# An antibody Fv against a VRR-NUC domain-containing protein

The target was a VRR-NUC domain-containing protein, represented by this sequence: MREREIEQKLKKETEKQRGMCFKFLSSVSGVPDRILLLPGGLVIFVELKKEGEKPRKLQEVQMRKIRELGFRVRVVDSEQGIQELMREIEDWKS

The starting antibody Fv was: VH: QVQLQQSDAELVKPGASVKISCKASGYTSTSSEMHWVKQKPEQGLEWIGYIIPSSGETKYNEKFKGKATLTADKSSSTAYMQLNSLTSEDSAVYFCKMELARYWGQGTTLTVSS VL: DIVMTQSQKFMSTSLGNRVSVTCKASQNINNNLAWFQQKPGQSPKTLIYSASRRASGVPDRFTGSGSGTDFTLTINNVQSEDLAEYFCQQAILGTITFGGGTKLEIK

Backbone model:
């Protein structure tokens, strides 16, 4: 699956959860490229990768900094990863 | 359904080490935080730390640095906590939990007895 | 570290009564507070998240209120199955701290 198709699927699945999925643009290198906003004030930063691709070291540094502020960060590289993230969000509500 | 299955209860002697496992079933994501919590009847609940299995990133409660070591095997969706230099103060029930999904493991009872 | 204080260690009540469990944070945590129920021999179960939002499957008789530093879990029409220990938890800044717990007895 192409990265663009993963992005489109992530957006659609987030909207099914009554959330918003935005492209996150920053002047700071290495920050996650998506932000999910879900009901209840839940915010999740998402780094999209091609299947099997790992985050670069700069990306890992930024993700750690974001977690240290108390925000949630996920790495998604497949449709299965999207479905698991959506299940995690559903289970939050139960 | 996601389930967190922890390893069986342990009875060990002072000075030993123990390694407790927590396997996530129905879930293969490795970028989520897996947290560990200690429970003693008189002391309540204490947060030990978390691991991100995909990166190996850890964060520890300062109280548990040197006592606990968190590791993970992302291929088996299993997180581990090793406790070293055991004393009677380490006797407790230990839980793993997923913060966002709010799942708790069933708990692993550790008894340190001479 | 953010200290979470539950000043009531034990509470006793009768069936059908209303009881309130309190929790105080050492600094402002806005609404980043959860309430858990733990029955003897079981893992904790989430009752309330975000201070006032009821988790799925939790009866309406459980309500959460408060923000900032002062929080309350209210149990209306107490039932026999509500015999449990109740904790608050905060998780801001990537760390977790728990209240000391409040044991509820039903007489």
């Amino acid at each position: 699956m192409r990265e663009r198709e993963i992005e489109q699927k992530l957006k659609k699945e987030t909207e099914k959860q009554r959330g918003m999925c935005f492209k996150f643009l920053s002047s700071v290198s290495g920050v996650p490229d998506r932000i999910l906003l879900l009901p209840g004030g839940l915010v999740i930063f998402v780094e999209l990768k091609k299947e099997g691709e790992k985050p670069r070291k700069l990306q890992e540094v930024q993700m750690r900094k974001i977690r240290e502020l108390g925000f949630r960060v996920r790495v998604v590289d497949s449709e299965q990863g999207i479905q698991e993230l959506m299940r995690e969000i559903e289970d939050w509500k139960s | 359904q996601v389930q967190l299955q922890q390893s069986d209860a342990e009875l060990v002697k002072p000075g030993a080490s123990v390694k407790i496992s927590c396997k996530a079933s129905g879930y293969t994501s490795t970028s989520s935080e897996m947290h560990w919590v200690k429970q003693k009847p008189e002391q309540g609940l204490e947060w030990i730390g978390y691991i991100i299995p995909s990166s190996g990133e850890t964060k520890y409660n300062e109280k548990f640095k040197g006592k606990a070591t968190l590791t993970a095997d992302k291929s088996s969706s299993t997180a581990y906590m090793q406790l070293n230099s055991l004393t009677s103060e380490d006797s407790a029930v230990y839980f793993c939990k997923m913060e966002l999904a709010r799942y708790w493991g069933q708990g692993t009872t550790l008894t340190v007895s001479s | 570290d953010i200290v979470m204080t539950q000043s009531q260690k034990f509470m006793s009540t009768s069936l059908g009564n209303r009881v309130s469990v309190t929790c105080k944070a050492s600094q402002n945590i806005n609404n980043n507070l959860a309430w858990f129920q733990q029955k003897p021999g079981q893992s904790p179960k989430t009752l309330i998240y975000s201070a006032s939002r009821r988790a799925s499957g939790v009866p309406d008789r459980f309500t959460g209120s408060g923000s900032g530093t002062d929080f309350t879990l209210t149990i209306n029409n107490v039932q026999s199955e509500d015999l449990a220990e109740y904790f608050c938890q905060q998780a801001i800044l990537g760390t977790i701290t728990f209240g000391g717990g409040t044991k509820l007895e039903i007489k």

The site joined a target strand bearing Arg72, Arg74 and Val75 with two helices, one presenting Arg64, Arg67 and Glu68, the other Glu84, Glu88, Asp91 and Trp92. CDR-H2 met the first helix, CDR-H1 and CDR-H3 spanned the strand and the second helix, and CDR-L2 lay beside the target's terminal Ser94.

Every structure and every effect on binding described here was predicted by computation, not measured. Numbering is sequential along each chain, and residues without a heavy-chain or light-chain label belong to the target. Each variant was built on and compared with the current lead, initially the starting Fv.

## The central strand and its flanking helices

Heavy-chain S54D/A101S reduced predicted binding. The new CDR-H2 aspartate only grazed Val75, while the CDR-H3 serine kept alanine's slight contact with Asp91 but not with Glu88. Nearby, heavy-chain Arg102 let go of Trp92, and heavy-chain Tyr103 lost its hydrogen bond to Asp91, suggesting that the cost lay in a disturbed CDR-H3.

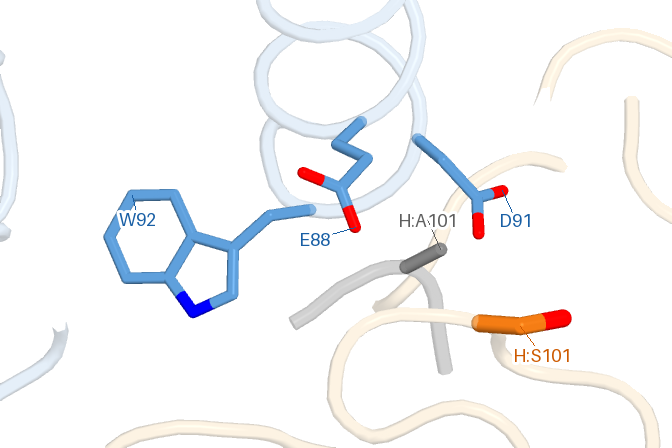
Heavy-chain A101S is shown with Glu88, Asp91 and Trp92, the old side chain in gray, the new in orange and target residues in blue. Dashes in these pictures mark polar contacts in a single prediction; the text counts only contacts that most of the models share.

Pairing heavy-chain M98Y with light-chain L93H also reduced predicted binding. Methionine had brushed Glu88, whereas tyrosine found no lasting partner. In CDR-L3, histidine skimmed Glu68, Leu69 and Gly70 much as leucine had. Heavy-chain Glu33 gained packing against Arg67, but CDR-H1 lost contacts with Gln80, Arg87 and Glu88.

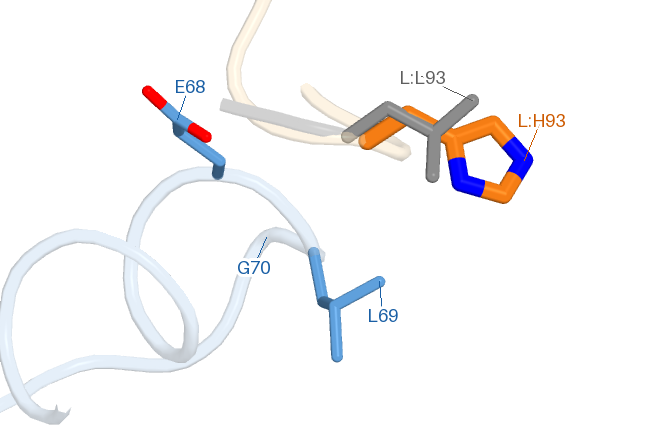
Light-chain L93H is shown beside target Glu68, Leu69 and Gly70.

With heavy-chain S31W and light-chain G94E, predicted binding was greatly reduced. The serine had rested on Arg74 and Val75 and hydrogen-bonded to the Val75 backbone, while the glycine lay lightly against Arg67 through Gly70. Larger side chains may not have fitted, but the complex could not be modelled reliably enough to tell.

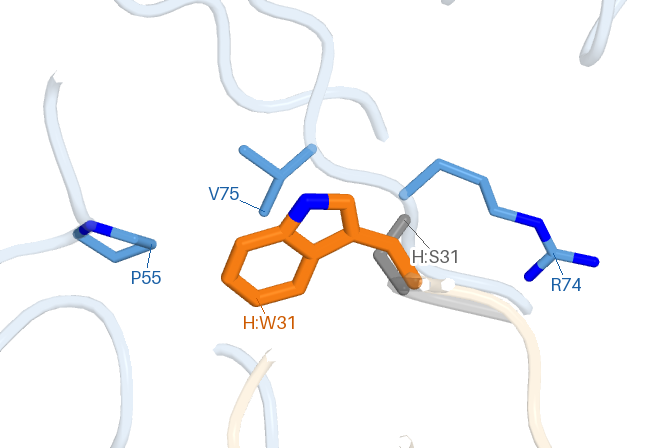
Heavy-chain S31W is shown with target Pro55, Arg74 and Val75.

Heavy-chain E99A with light-chain L93V sharply reduced predicted binding. Alanine could not keep the glutamate's salt bridge to Arg72, and heavy-chain Leu100 slipped from Leu42. The valine remained as peripheral as the leucine it replaced. Losing the charge pair was a plausible cause, even though heavy-chain Glu33 formed a new salt bridge with Arg74.

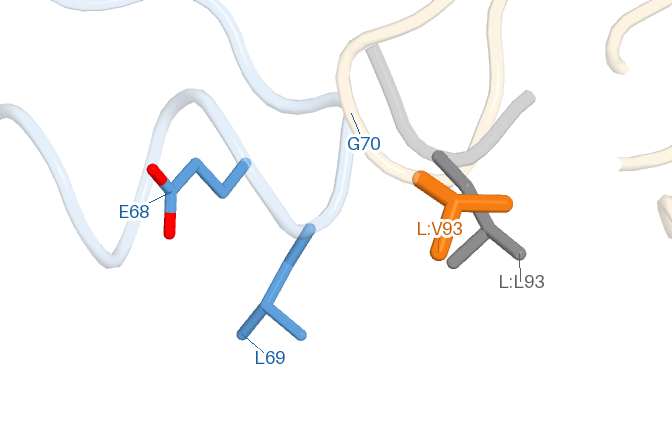
Light-chain L93V appears alongside target Glu68, Leu69 and Gly70.

A variant combining heavy-chain I52T/S55K and light-chain S50D/S56K showed greatly reduced predicted binding. Previously, heavy-chain Ile52 had packed against Arg67 and light-chain Ser56 against Ser94, while the other serines made glancing contacts with Glu60 and Gly40. No dependable structure emerged to show which replacement mattered.

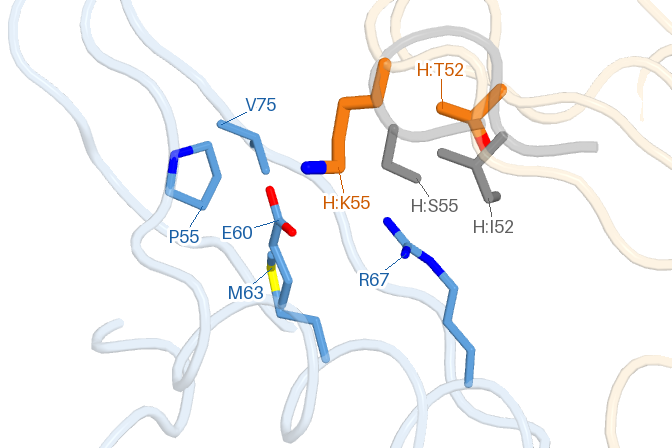
Heavy-chain I52T/S55K is shown with target Pro55, Glu60, Met63, Arg67 and Val75.

## The surroundings of target Trp92

Predicted binding was reduced by light-chain N32G/A55H. Neither asparagine nor glycine engaged the target from CDR-L1. In CDR-L2, histidine added only a faint contact with Asp91 to alanine's touch on Ser94. Meanwhile heavy-chain Arg102 lost its packing and backbone hydrogen bond at Trp92, apparently with little in return.

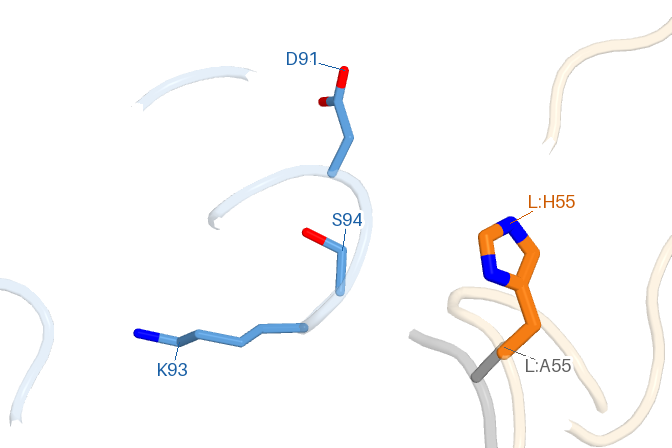
Light-chain A55H is shown near target Asp91, Lys93 and Ser94.

Heavy-chain S32K/E33T/L100F/Y103F reduced predicted binding severely. The serine had hydrogen-bonded to Arg74 and Glu88, the glutamate had grazed Arg67, and the tyrosine had hydrogen-bonded to Asp91. The leucine had nestled among Leu42, Arg72, Glu88 and Trp92. A lysine near Arg74, a bulkier ring in the leucine's place or the missing tyrosine hydroxyl could each have contributed, but the variant's placement was too uncertain to say.

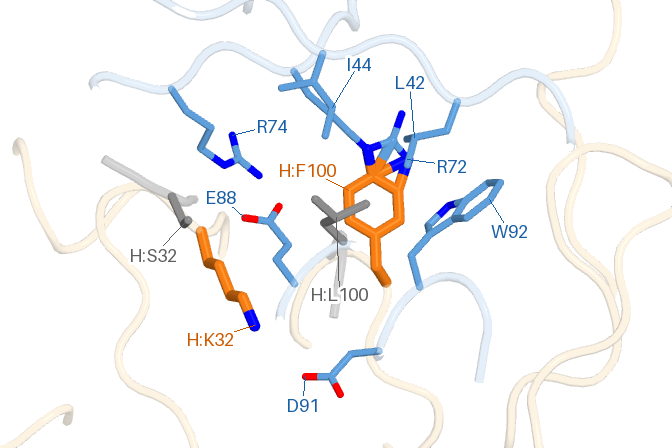
Heavy-chain S32K/L100F is shown among target Leu42, Ile44, Arg72, Arg74, Glu88, Asp91 and Trp92.

When heavy-chain A101S was paired with light-chain L93G, predicted binding was reduced. Both positions touched the target only lightly, before and after. However, heavy-chain Leu100 left Leu42, and heavy-chain Arg102 again released Trp92. That repetition suggested that the serine unsettled its loop, although it was never tested alone.

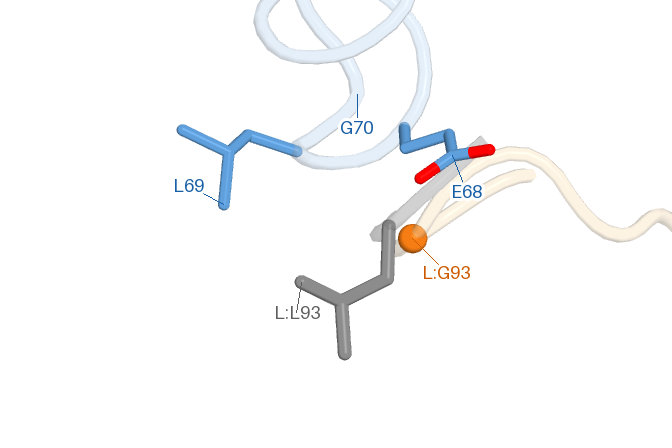
Light-chain L93G is shown with target Glu68, Leu69 and Gly70.

Heavy-chain R102P with light-chain A55R improved predicted binding, and this variant became the current lead. Proline gave up the old arginine's hold on Trp92 and packed against Asp91. The new light-chain arginine, much longer than alanine, lay against Ser94 and hydrogen-bonded to its backbone. Heavy-chain Leu100 also reached Ile89, and new hydrogen bonds joined heavy-chain Ser29 to Glu84 and the heavy-chain Glu99 backbone to Arg74. The light chain seemed to have taken over the grip on the target's tail.

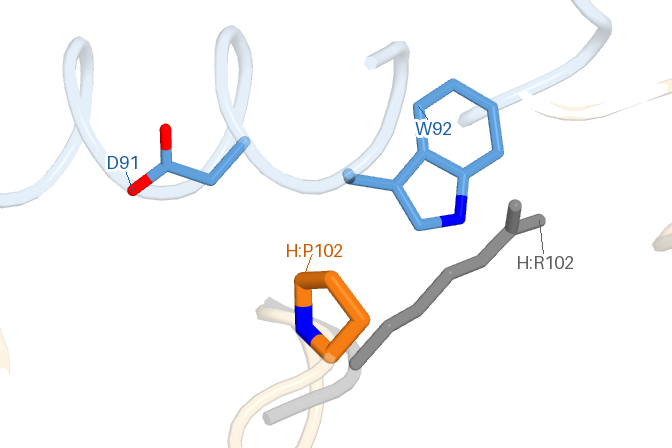
Heavy-chain R102P is shown beside target Asp91 and Trp92.

Adding heavy-chain S29V/A101S and light-chain N30G/L93G greatly reduced predicted binding. The valine lost serine's hydrogen bonds to Glu84 and found no substitute. Packing by heavy-chain Ala101 on Glu88 and by light-chain Leu93 on Leu69, both present in the current lead, faded to slight contact. Light-chain position 30 stayed clear of the target. The cost may thus have been spread over several loops.

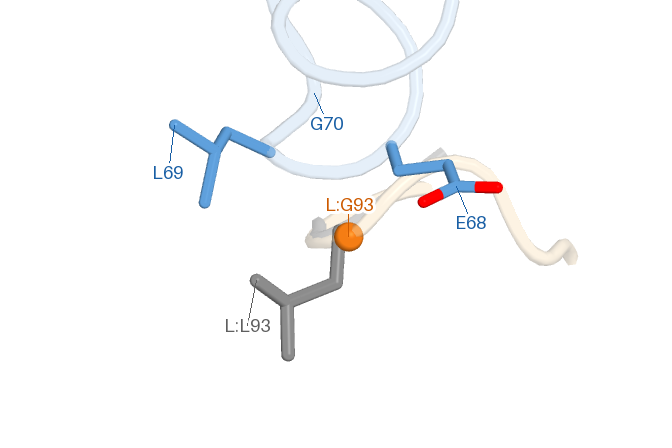
Target Glu68, Leu69 and Gly70 are drawn around light-chain L93G.

Predicted binding was improved by light-chain Y49E/R55K, which was carried forward in the current lead. The framework glutamate surrendered most of tyrosine's contact with Trp92, but lysine hydrogen-bonded to the backbones of Asp91 and Trp92 as well as Ser94. Light-chain Arg53 shifted from Gly40 to the Trp92 backbone, and heavy-chain Met98 settled against Glu88. Carbonyls left exposed at the end of a helix suit positively charged donors, which may explain the gain.

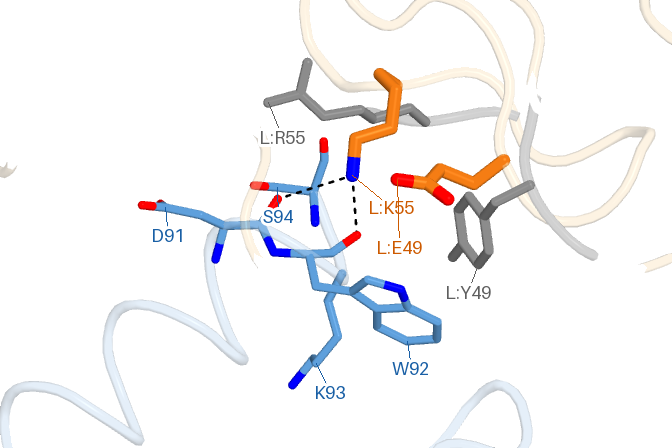
Light-chain Y49E/R55K is shown with target Asp91, Trp92, Lys93 and Ser94.

Heavy-chain M98R/L100I left predicted binding much reduced. Arginine lost methionine's packing on Glu88 and formed no salt bridge in its place. Isoleucine kept Leu42, Arg72 and Trp92 but traded Glu88 and Ile89 for Ile44 and Arg74. Since heavy-chain Pro102 also left Asp91, CDR-H3 appeared to have drifted from the helix toward the strands.

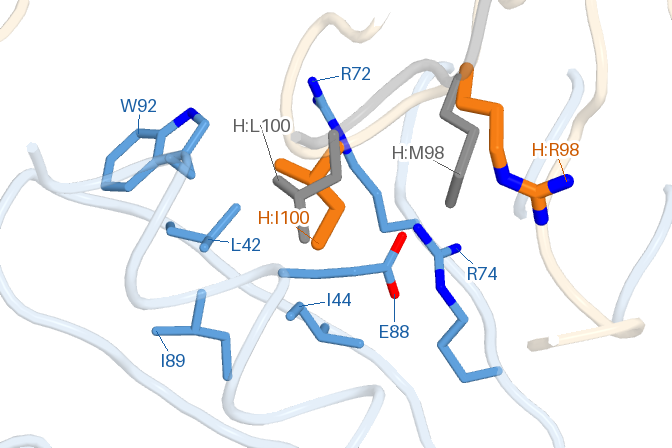
Heavy-chain M98R/L100I is shown among target Leu42, Ile44, Arg72, Arg74, Glu88, Ile89 and Trp92.

## The helix faces under CDR-H1 and CDR-H2

Predicted binding was strongly reduced with heavy-chain T28D/E57Y/K59F/Y103R. Aspartate lost threonine's hydrogen bonds to Glu84, perhaps through charge repulsion. In CDR-H2, tyrosine hydrogen-bonded to Glu68 but forfeited the glutamate's salt bridge with Arg67, and phenylalanine lost lysine's slight contact with Glu68. The CDR-H3 arginine kept none of the former tyrosine's hold on Asp91. New contacts between the heavy-chain amino terminus and Asp91 evidently did not compensate.

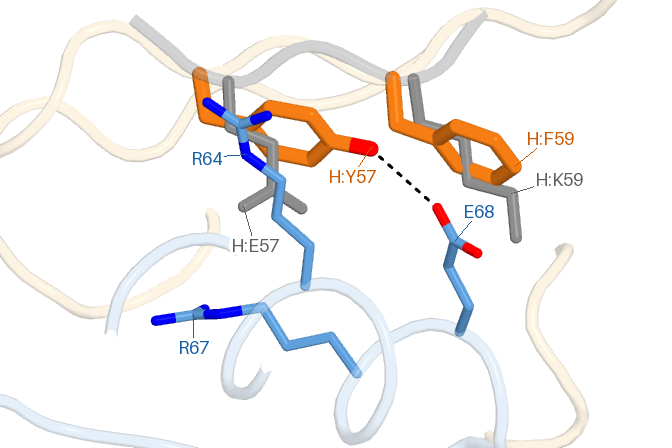
Heavy-chain E57Y/K59F is shown with target Arg64, Arg67 and Glu68.

Heavy-chain S29V/P53L/K59R with light-chain K55R improved predicted binding and became the current lead. Where lysine had only brushed Glu68, heavy-chain Arg59 packed against it and hydrogen-bonded to the Arg67 and Glu68 backbones. This time the valine packed against Glu84 and Glu88, so its behavior appeared to depend on context. CDR-H1 gave up hydrogen bonds to Glu84, and heavy-chain Tyr27 moved its hydrogen bond from Glu88 to Asp91. The leucine, like the proline before it, stayed off the target, while light-chain Arg55 preserved lysine's backbone bonds. No single replacement could be credited.

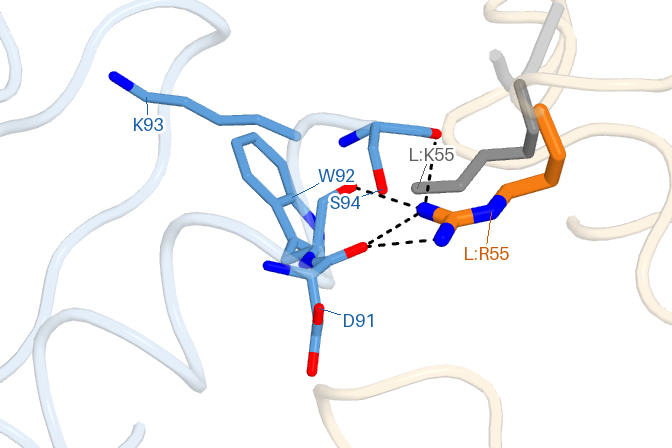
Light-chain K55R is shown beside target Asp91, Trp92, Lys93 and Ser94.

Heavy-chain Y27F/S32A reduced predicted binding. Alanine rested on Arg74 as serine had. Phenylalanine kept Glu84 and Arg87 but lost Glu88 and Asp91, including the hydrogen bond to Asp91, and heavy-chain Pro102 lost its packing there too. The missing tyrosine hydroxyl was a likely explanation, though it was not isolated.

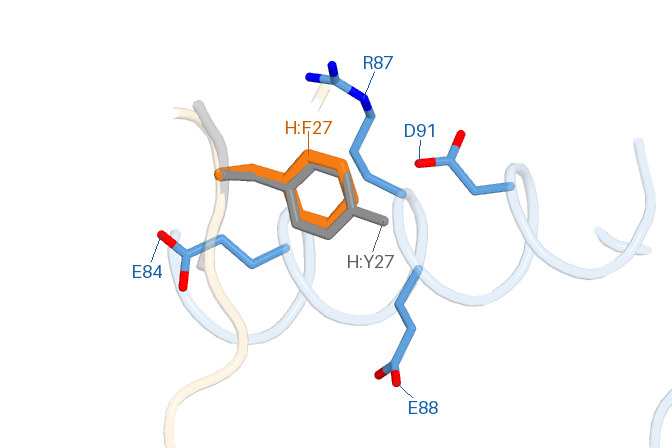
Heavy-chain Y27F is shown with target Glu84, Arg87, Glu88 and Asp91.

## The interface as a whole

The best design carried heavy-chain S29V/P53L/K59R/R102P and light-chain Y49E/A55R. Its predicted binding was greatly improved over the start, and its interface was modelled with confidence, although heavy-chain Lys74 lay near the like-charged target Lys54.

Its sequence was: VH: QVQLQQSDAELVKPGASVKISCKASGYTVTSSEMHWVKQKPEQGLEWIGYIILSSGETRYNEKFKGKATLTADKSSSTAYMQLNSLTSEDSAVYFCKMELAPYWGQGTTLTVSS VL: DIVMTQSQKFMSTSLGNRVSVTCKASQNINNNLAWFQQKPGQSPKTLIESASRRRSGVPDRFTGSGSGTDFTLTINNVQSEDLAEYFCQQAILGTITFGGGTKLEIK

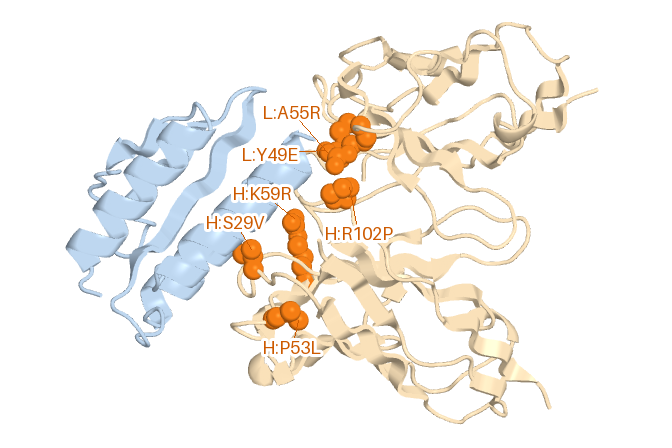
The whole final complex is shown with the target in pale blue, the Fv in pale orange and side chains that differ from the start as orange spheres.

At the center, the predictions favored an aliphatic heavy-chain Leu100 against Leu42 and Trp92, an acidic heavy-chain Glu99 facing Arg72 and Arg74, and small serines at heavy-chain positions 31 and 32. Around Arg67 and Glu68, they favored packing by heavy-chain Ile52, a salt bridge from heavy-chain Glu57 and hydrogen bonds from heavy-chain Arg59.

Along the terminal helix, they favored tyrosines at heavy-chain positions 27 and 103 for Asp91, with packing from heavy-chain Val29 and heavy-chain Pro102. Long, positive side chains suited the backbone at the helix end: arginine at light-chain position 53, and arginine or lysine at light-chain position 55.

The predictions disfavored variants that added bulk at the central strand, removed acidic partners of the target's arginines, or replaced heavy-chain Met98 or heavy-chain Ala101. Because replacements always came in groups, these preferences were firmer for combinations than for any single residue.